# Antibody substitutions against bacterial 30S ribosomal protein S9

Target sequence: MEKESKPKIKEKFFHGLGRRKRATARVWLFDKKTETNPFTVNEMPIEAYFLGERAKEAYLEPFFTVGISHPLARFTATMKVTGGGKEAQIEAATLAFARSLVDFNETFRPLLSTKGLLRRDPREVERKKPYLRKARKAPQYSKR

Starting antibody Fv (heavy chain H: and light chain L:, each numbered sequentially; unprefixed residues are the target's): VH: QVQLQQSGPELVRPGASVKMSCKASGYTFTYSEIHWVKQRPGQALEWIGMINPRNGQTTLNQKFRGKATLNVDKSSNTAYMQLSSLTSEDSAVYYCARHLFGPDYWGQGTTLTVSS VL: DIQMTQSPASLSASVGETVTITCRASENVGRLLTWYQQKQGKSPQLLVYNANILKEGVPSRFSGSGSGTQFSLKINSLQPEDFGGYFCQHTDEAPWTFGGGTKLEVK

Predicted structure:
Amino acid sequence: MEKESKPKIKEKFFHGLGRRKRATARVWLFDKKTETNPFTVNEMPIEAYFLGERAKEAYLEPFFTVGISHPLARFTATMKVTGGGKEAQIEAATLAFARSLVDFNETFRPLLSTKGLLRRDPREVERKKPYLRKARKAPQYSKR
Amino acid sequence: QVQLQQSGPELVRPGASVKMSCKASGYTFTYSEIHWVKQRPGQALEWIGMINPRNGQTTLNQKFRGKATLNVDKSSNTAYMQLSSLTSEDSAVYYCARHLFGPDYWGQGTTLTVSS
Amino acid sequence: DIQMTQSPASLSASVGETVTITCRASENVGRLLTWYQQKQGKSPQLLVYNANILKEGVPSRFSGSGSGTQFSLKINSLQPEDFGGYFCQHTDEAPWTFGGGTKLEVK
């Protein structure tokens, strides 16, 4: 009659950080179902934050690349984005998702790397000058 | 615009095989799945299976193992389903659908009539 | 396999009424439930995915709700174009089964 849900995974997350131009995206990916919207960006559903078919293809590409065609059926994700315009944010988000998938399963790294989905924006490295360092920018999230 | 164009109606004899197609346009074919669904007249939809066009991986409903075979041709953005050992129970409309956040675009359907 | 039980199988209503269709999953599917409309002789059209997210272009008089094993589709203030078939589907574990459907008829 009534069935219990499948055994739950521990409250564990997989983290990804992506940067593109001035945009930064941080994702916390959970291998679980949720009672709320499965993918959120800045507390909005991802499809309401990043509009359009092209955006969907972009930020879901890491999942399709590793053979996860239904990420909303498998994962819950919370993302925070700051800075840049929406197009830069989409690219940052794509990289953040790709890195969180590597954190989830290291065997995905060759697949994602071959597609160029783990490339870091080289301009982000040049912009981080020592005398402009922000003192209060310490990471507070778990190392995962 | 996203479109799925299915092949035309088929009239076949029992015991034969048929191969129907679903041509995709308006999006990147390898960035979604193609699902196949059966609907007999006046009946509910049945999920046949799905194929990932990027790598050709399939998942079939066990009910359709040995009946349905799913393939893709990436160069033509076309998905195919072959049905074998046809019986009158296979007479139905068959849909393909693209799945991204859900099956958000459907083909127009291919009507299969199996008759002696 | 996760089975979807949809009710009612048939429903008569007048323009302007509010109706509710339900689906029950045999196992917890979280929010992975999709609603479709199917007019006679046409392919299905997506209305709602992830239980409560309306597809772009679907009128706001449609709303989905529920999680786990119990789900509802509500249509406020029925319009003439709303009569037809309605199906739910879970998108959790394969096979991705459909509910038996609801035929919404005028009067």

All structures and outcomes here were computed rather than measured.

## H:Tyr27→Arg + L:Arg31→Lys

As a result of H:Tyr27→Arg + L:Arg31→Lys, much predicted affinity was lost. In the starting design, H:Tyr27 had grazed Glu57, while L:Arg31 lay against Glu35 and Thr36 and hydrogen-bonded to the Thr36 backbone. The mutant could not be placed reliably on the target, so neither substitution could be singled out.

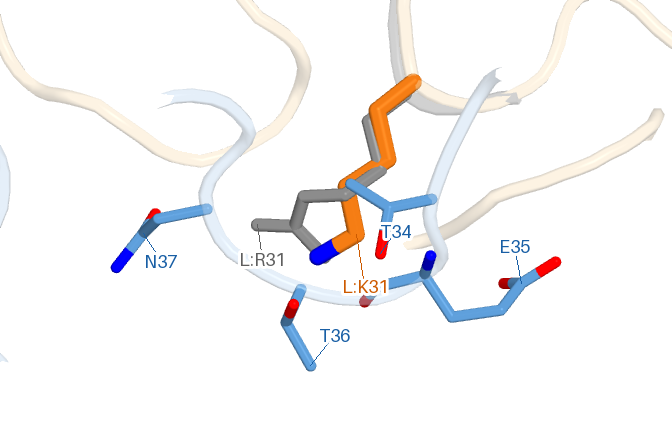
L:Arg31→Lys overlaid on the earlier pose near Glu35 and Thr36, with the old side chain gray, the new one orange and the target blue. Each close-up shows one of several predicted models, with close polar atoms joined by dashes; only those that persist from model to model count as bonds in the text.

## L:Val29→Ile

L:Val29→Ile was expected to leave affinity essentially intact. This CDR-L1 valine had only brushed Lys33, and isoleucine made no lasting contact, suggesting that the position contributed little. The starting design was retained.

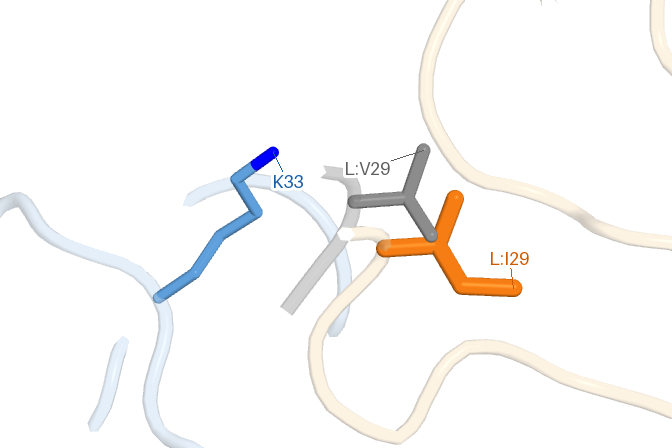
L:Val29→Ile beside target Lys33.

## L:Glu56→Leu

With L:Glu56→Leu, modelled binding got better. The CDR-L2 glutamate had no stable partner, whereas leucine settled against Ala48. A nonpolar side chain probably suited that small hydrophobic surface better than an acid near Glu47 did. L:Asn50 also gained contact with Pro38, although H:Arg54 lost its packing with Thr65 and L:Tyr49 with Glu47. This mutant became the best design so far.

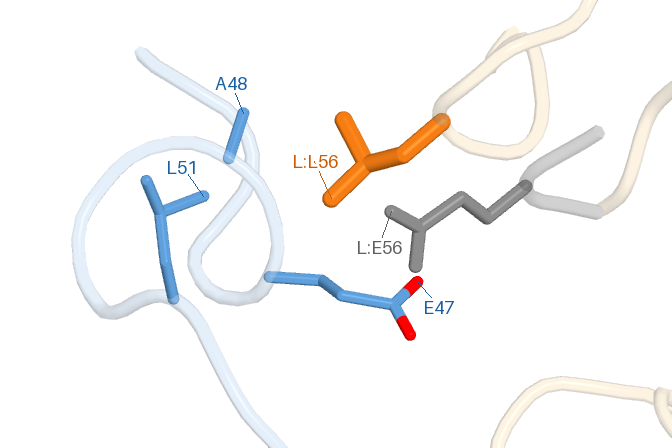
L:Glu56→Leu with target Glu47, Ala48 and Leu51.

## H:Tyr31→His

H:Tyr31→His brought a large loss of predicted affinity and was discarded. The CDR-H1 tyrosine had covered Glu57, Glu61 and Phe64 along a target helix and hydrogen-bonded to Glu61. Histidine lost that bond and the Glu57 contact. Its smaller, more polar ring probably covered this surface less well.

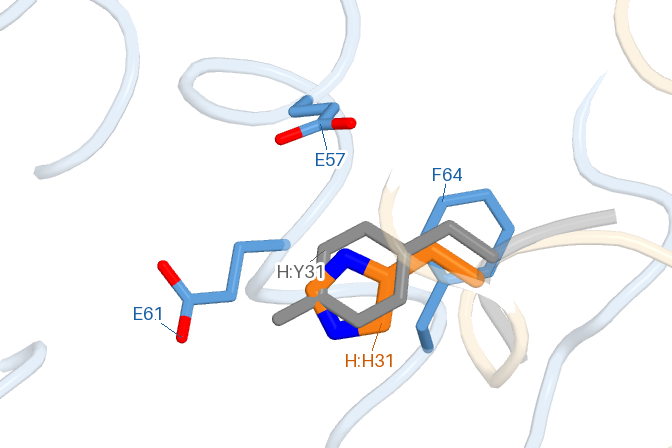
H:Tyr31→His with target Glu57, Glu61 and Phe64.

## H:Phe101→Asn

H:Phe101→Asn was expected to lower affinity sharply and was rejected. The CDR-H3 phenylalanine had nestled among Ile46, Glu47, Lys56, Tyr59, Leu60 and Leu72. With asparagine, no dependable pose emerged. A small amide presumably could not fill this largely hydrophobic pocket.

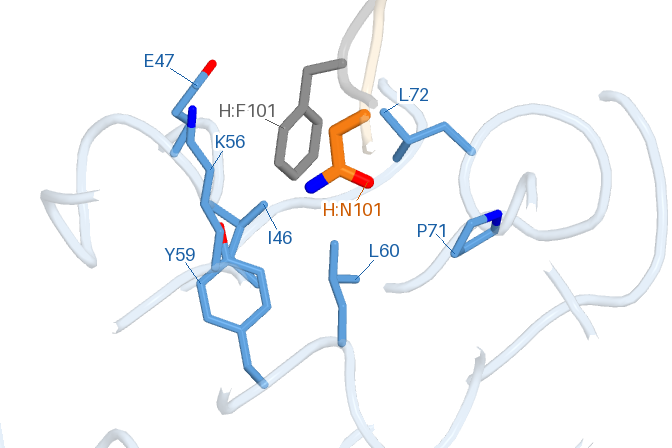
H:Phe101→Asn overlaid on the earlier pose among target Ile46, Tyr59, Leu60 and Leu72.

## H:Tyr31→Phe + H:Leu100→Ile + L:Arg31→Ala + L:Ala94→Tyr

With these four substitutions, predicted binding improved, and all were carried forward. H:Phe31 still covered Glu57, Glu61 and Phe64 without the hydrogen bond, suggesting that the ring mattered more than the hydroxyl. H:Ile100 kept leucine's contact with Lys56 but let go of Leu60 and Phe64.

L:Ala31 gave up arginine's contact with Glu35, including a backbone hydrogen bond, and only skimmed Thr36. In CDR-L3, L:Tyr94 reached His70 where alanine had no steady partner. That contact may have helped, but the credit could not be divided.

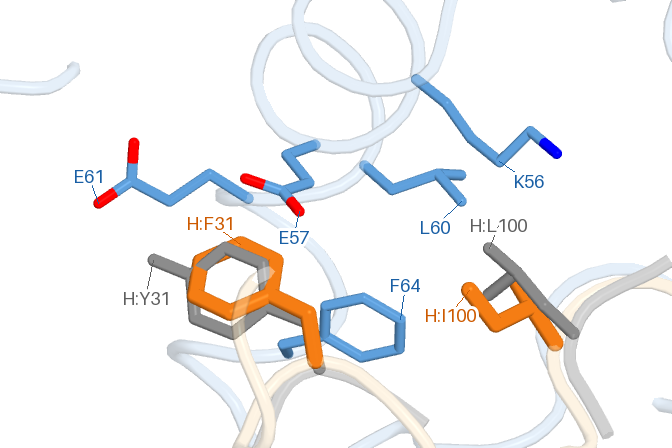
H:Tyr31→Phe and H:Leu100→Ile with target Lys56, Glu57, Leu60, Glu61 and Phe64.

## H:Arg98→Lys

As a result of H:Arg98→Lys, computed affinity fell steeply, so arginine stayed. Both residues formed a salt bridge from CDR-H3 to Glu53, and the contacts did not readily explain the loss. Arginine's broad guanidinium group may have offered a geometry that lysine could not match.

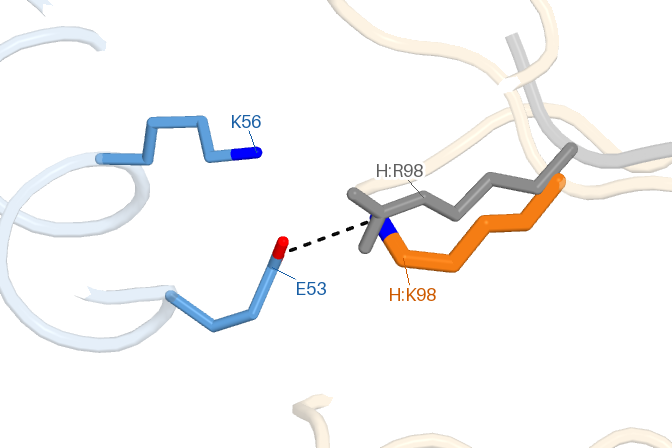
H:Arg98→Lys with target Glu53 and Lys56.

## H:Ile100→Lys + L:Asn50→Leu

H:Ile100→Lys + L:Asn50→Leu was expected to weaken binding greatly and was dropped. H:Ile100 had rested against Lys56, and L:Asn50 had lightly touched the Thr36–Pro38 loop. The mutant's placement was uncertain. Repulsion between the new lysine and Lys56 was plausible, but the leucine could also have contributed.

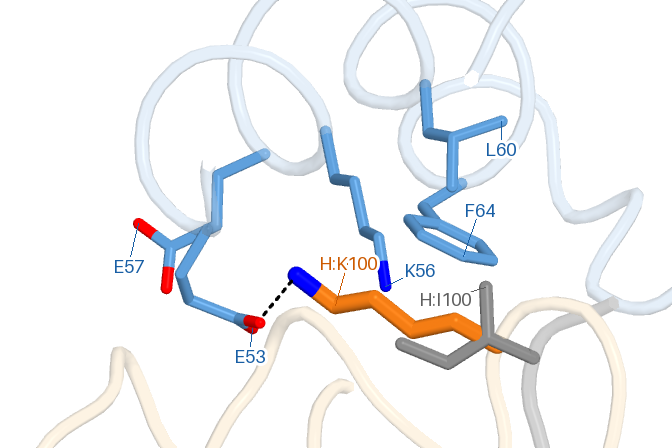
H:Ile100→Lys with target Glu53, Lys56, Glu57, Leu60 and Phe64.

## H:Thr28→Ile + L:Ile53→Val

When it came to H:Thr28→Ile + L:Ile53→Val, modelled binding got worse, and neither was kept. H:Ile28 preserved the backbone hydrogen bond to Glu57 but replaced threonine's side-chain bond with simple packing. In CDR-L2, the shorter L:Val53 held Pro45 but lost Pro38. H:Arg54 also left Phe64. Any of these losses could have mattered.

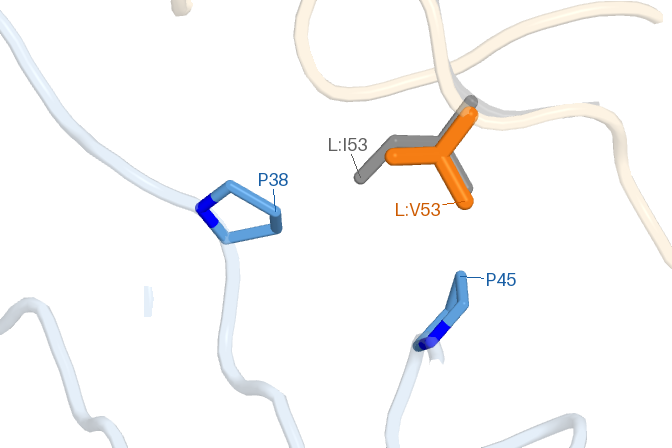
L:Ile53→Val with target Pro38 and Pro45.

## H:Thr28→His + H:Glu33→Asn + H:Ile100→Met + L:Tyr49→Asn

These four substitutions cost a great deal of predicted affinity and were set aside. H:His28 kept only the backbone bond to Glu57. H:Asn33 still bonded to Ser69 but lost glutamate's hold on His70. In the framework, L:Asn49 kept the hydrogen bond to Glu47 but lost Leu72, and H:Phe31 slipped off Phe64. H:Met100 added Glu57 and Leu60 to its Lys56 contact, but the scattered losses apparently outweighed any benefit.

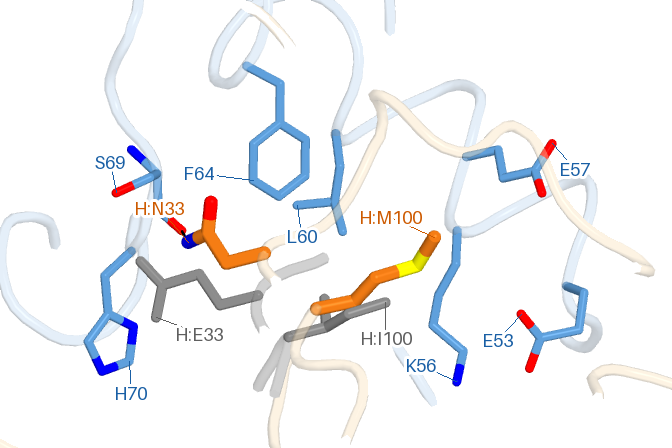
H:Ile100→Met and H:Glu33→Asn with target Lys56, Glu57, Leu60, Ser69 and His70.

## H:Glu33→Tyr + H:Arg54→Asp

H:Glu33→Tyr + H:Arg54→Asp was expected to reduce affinity severely and was not adopted. H:Glu33 had hydrogen-bonded to Ser69 and His70, while H:Arg54 in CDR-H2 leaned on Phe64. No trustworthy pose was found for the mutant. Tyrosine may have crowded the Ser69–His70 loop, or the charge reversal may have been unfavorable.

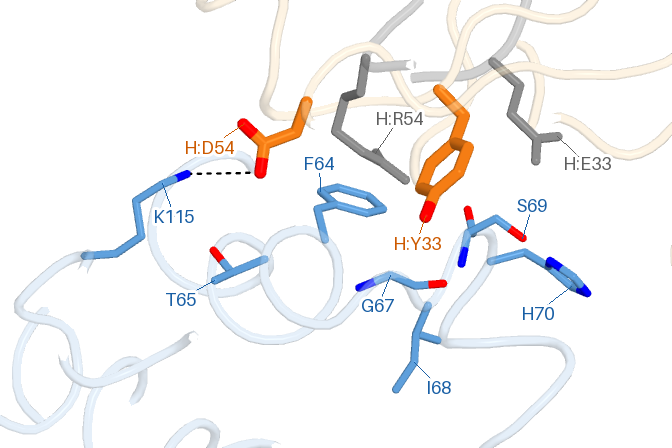
H:Glu33→Tyr and H:Arg54→Asp with target Phe64, Ser69, His70 and Lys115.

## L:Leu32→Asn

With L:Leu32→Asn, predicted binding stayed about where it was, and leucine remained. Both side chains met Ala73, so this CDR-L1 contact apparently tolerated a polar residue. H:Arg54 shifted from Phe64 toward Lys115 without evident net cost.

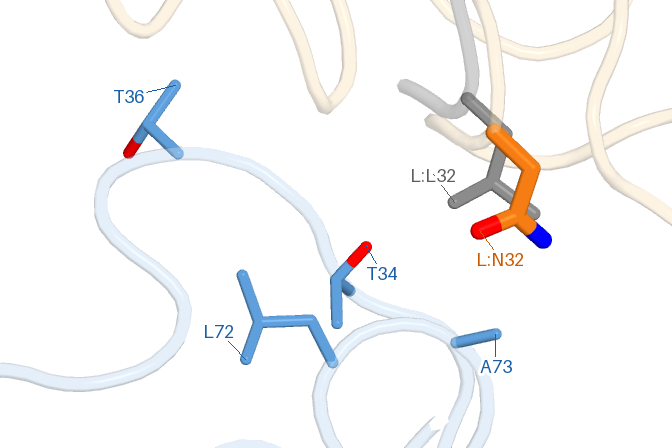
L:Leu32→Asn with target Thr36, Leu72 and Ala73.

## H:Tyr27→Lys + L:Asn50→Ser

As a result of H:Tyr27→Lys + L:Asn50→Ser, modelled affinity dropped heavily, and the pair was discarded. H:Lys27 lost tyrosine's faint contacts with Glu53 and Glu57, while L:Ser50 sat against Pro38 instead of skimming the loop. H:His99 gained a hydrogen bond to His70, but H:Thr28 lost its bonds to Glu57. The tyrosine may have supported the shape of CDR-H1, though its effect was never isolated.

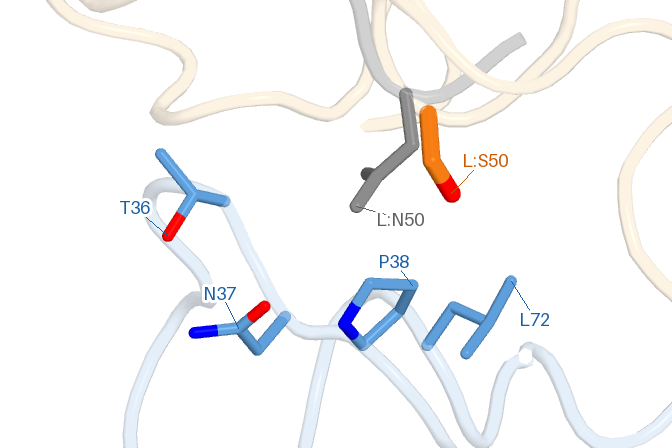
L:Asn50→Ser with target Thr36, Asn37, Pro38 and Leu72.

## H:His99→Tyr

H:His99→Tyr was expected to raise affinity and joined the best design so far. Both rings lay against His70, but H:Asp104 now formed a salt bridge with Lys56, while H:Glu33 lost its bond to Ser69. The larger ring may have fitted His70 better or nudged CDR-H3 into a more favorable position.

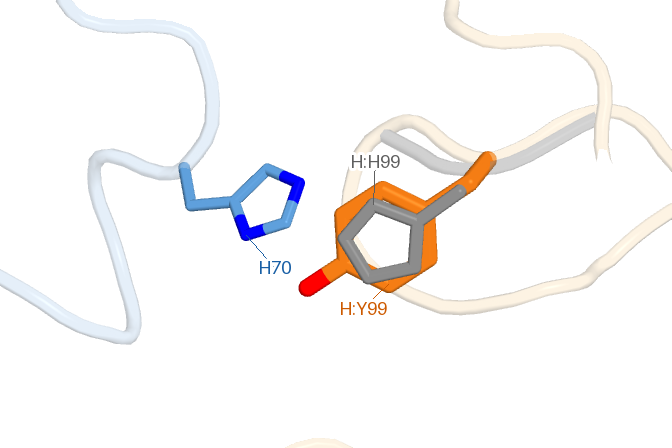
H:His99→Tyr beside target His70.

## H:Phe31→Arg + H:Ile100→Leu

With H:Phe31→Arg + H:Ile100→Leu, computed binding became much worse, so both were rejected. H:Arg31 kept Phe64 and formed a salt bridge with Glu61, but lost Glu57 and approached the like-charged Lys115. H:Leu100 regained Leu60 and Phe64, and H:Glu33 its bond to Ser69, while the H:Asp104 salt bridge disappeared. Since earlier designs had tolerated leucine, arginine was the likelier cause.

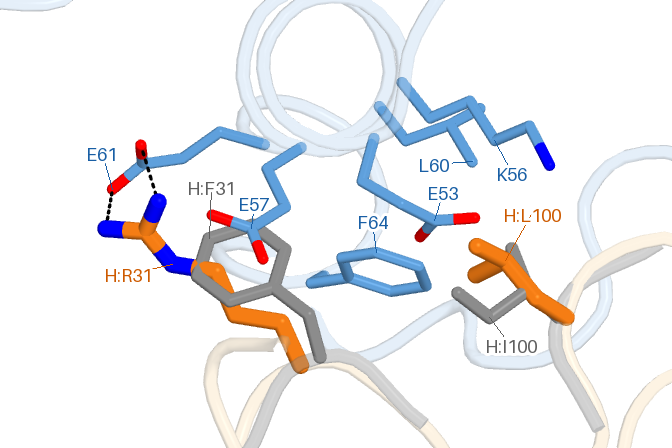
H:Phe31→Arg and H:Ile100→Leu with target Lys56, Glu57, Leu60, Glu61 and Phe64.

## L:Tyr49→Lys

After L:Tyr49→Lys, predicted affinity was neither appreciably gained nor lost, and tyrosine stayed. Lysine turned the hydrogen bond with Glu47 into a salt bridge but gave up Leu72. H:Phe101 exchanged Tyr59 for Phe39, H:Ile100 reached Phe64, and H:Glu33 bonded to Ser69. Gains and losses seemed to cancel.

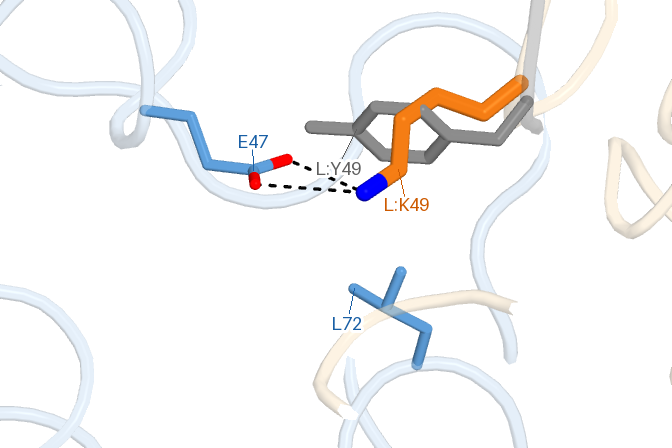
L:Tyr49→Lys with target Glu47 and Leu72.

## H:Ser32→Ala + L:Lys55→Arg

H:Ser32→Ala + L:Lys55→Arg was expected to increase affinity, and both were kept. Neither position, in CDR-H1 and CDR-L2 respectively, touched the target consistently before or after, so contacts did not explain the gain. An indirect effect on loop shape was possible.

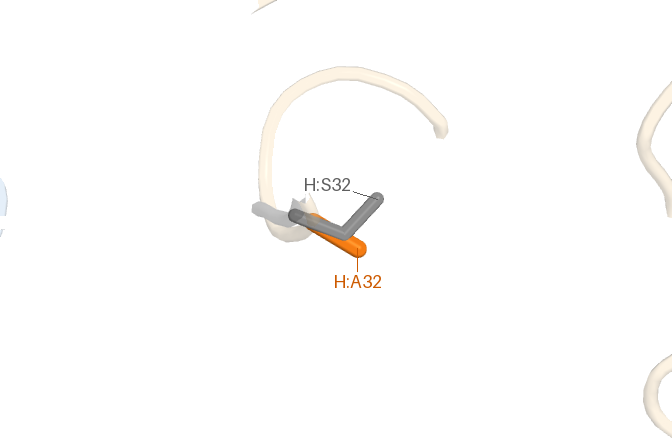
H:Ser32→Ala, with no target residue close enough to be drawn.

## The resulting design and what S9 favors

That last mutant was the best overall, with a confidently modelled interface and far better predicted binding than the start. It carried H:Tyr31→Phe + H:Ser32→Ala + H:His99→Tyr + H:Leu100→Ile + L:Arg31→Ala + L:Lys55→Arg + L:Glu56→Leu + L:Ala94→Tyr.

Final sequence: VH: QVQLQQSGPELVRPGASVKMSCKASGYTFTFAEIHWVKQRPGQALEWIGMINPRNGQTTLNQKFRGKATLNVDKSSNTAYMQLSSLTSEDSAVYYCARYIFGPDYWGQGTTLTVSS VL: DIQMTQSPASLSASVGETVTITCRASENVGALLTWYQQKQGKSPQLLVYNANILRLGVPSRFSGSGSGTQFSLKINSLQPEDFGGYFCQHTDEYPWTFGGGTKLEVK

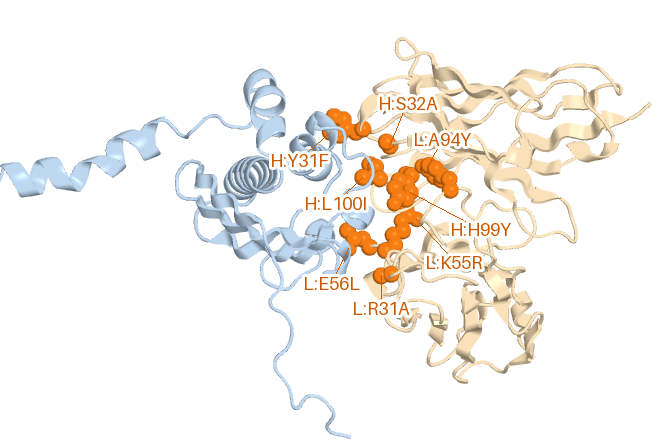
The final complex, with the target pale blue, the binder pale orange and the side chains that differ from the start as orange spheres.

The predictions favored an interface built on aromatic rings: H:Phe101 in the pocket lined by Ile46, Tyr59, Leu60 and Leu72, phenylalanine or tyrosine at H:31 across Glu57, Glu61 and Phe64, and H:Tyr99 alongside L:Trp96 at His70. Aliphatic side chains suited H:100 against Lys56, L:56 against Ala48, and L:53 against Pro38 and Pro45.

Among polar contacts, the predictions specifically favored arginine at H:98 for Glu53. The best design also paired H:Thr28 with Glu57, H:Glu33 with His70, H:Arg54 with Glu61, H:Asp104 with Lys56 and L:Tyr49 with Glu47, although none of these was shown to be essential on its own. L:29, L:32 and L:49 each tolerated a substitution.

The predictions argued most directly against asparagine at H:101, histidine at H:31 and lysine at H:98. With less certainty, because other substitutions came along, they disfavored basic residues at H:27, H:31 and H:100, and replacing H:Thr28, H:Glu33 or L:Asn50. Offering a positive charge to a nearby target glutamate did not by itself secure better predicted binding, so well-fitted rings and existing hydrogen bonds appeared worth preserving.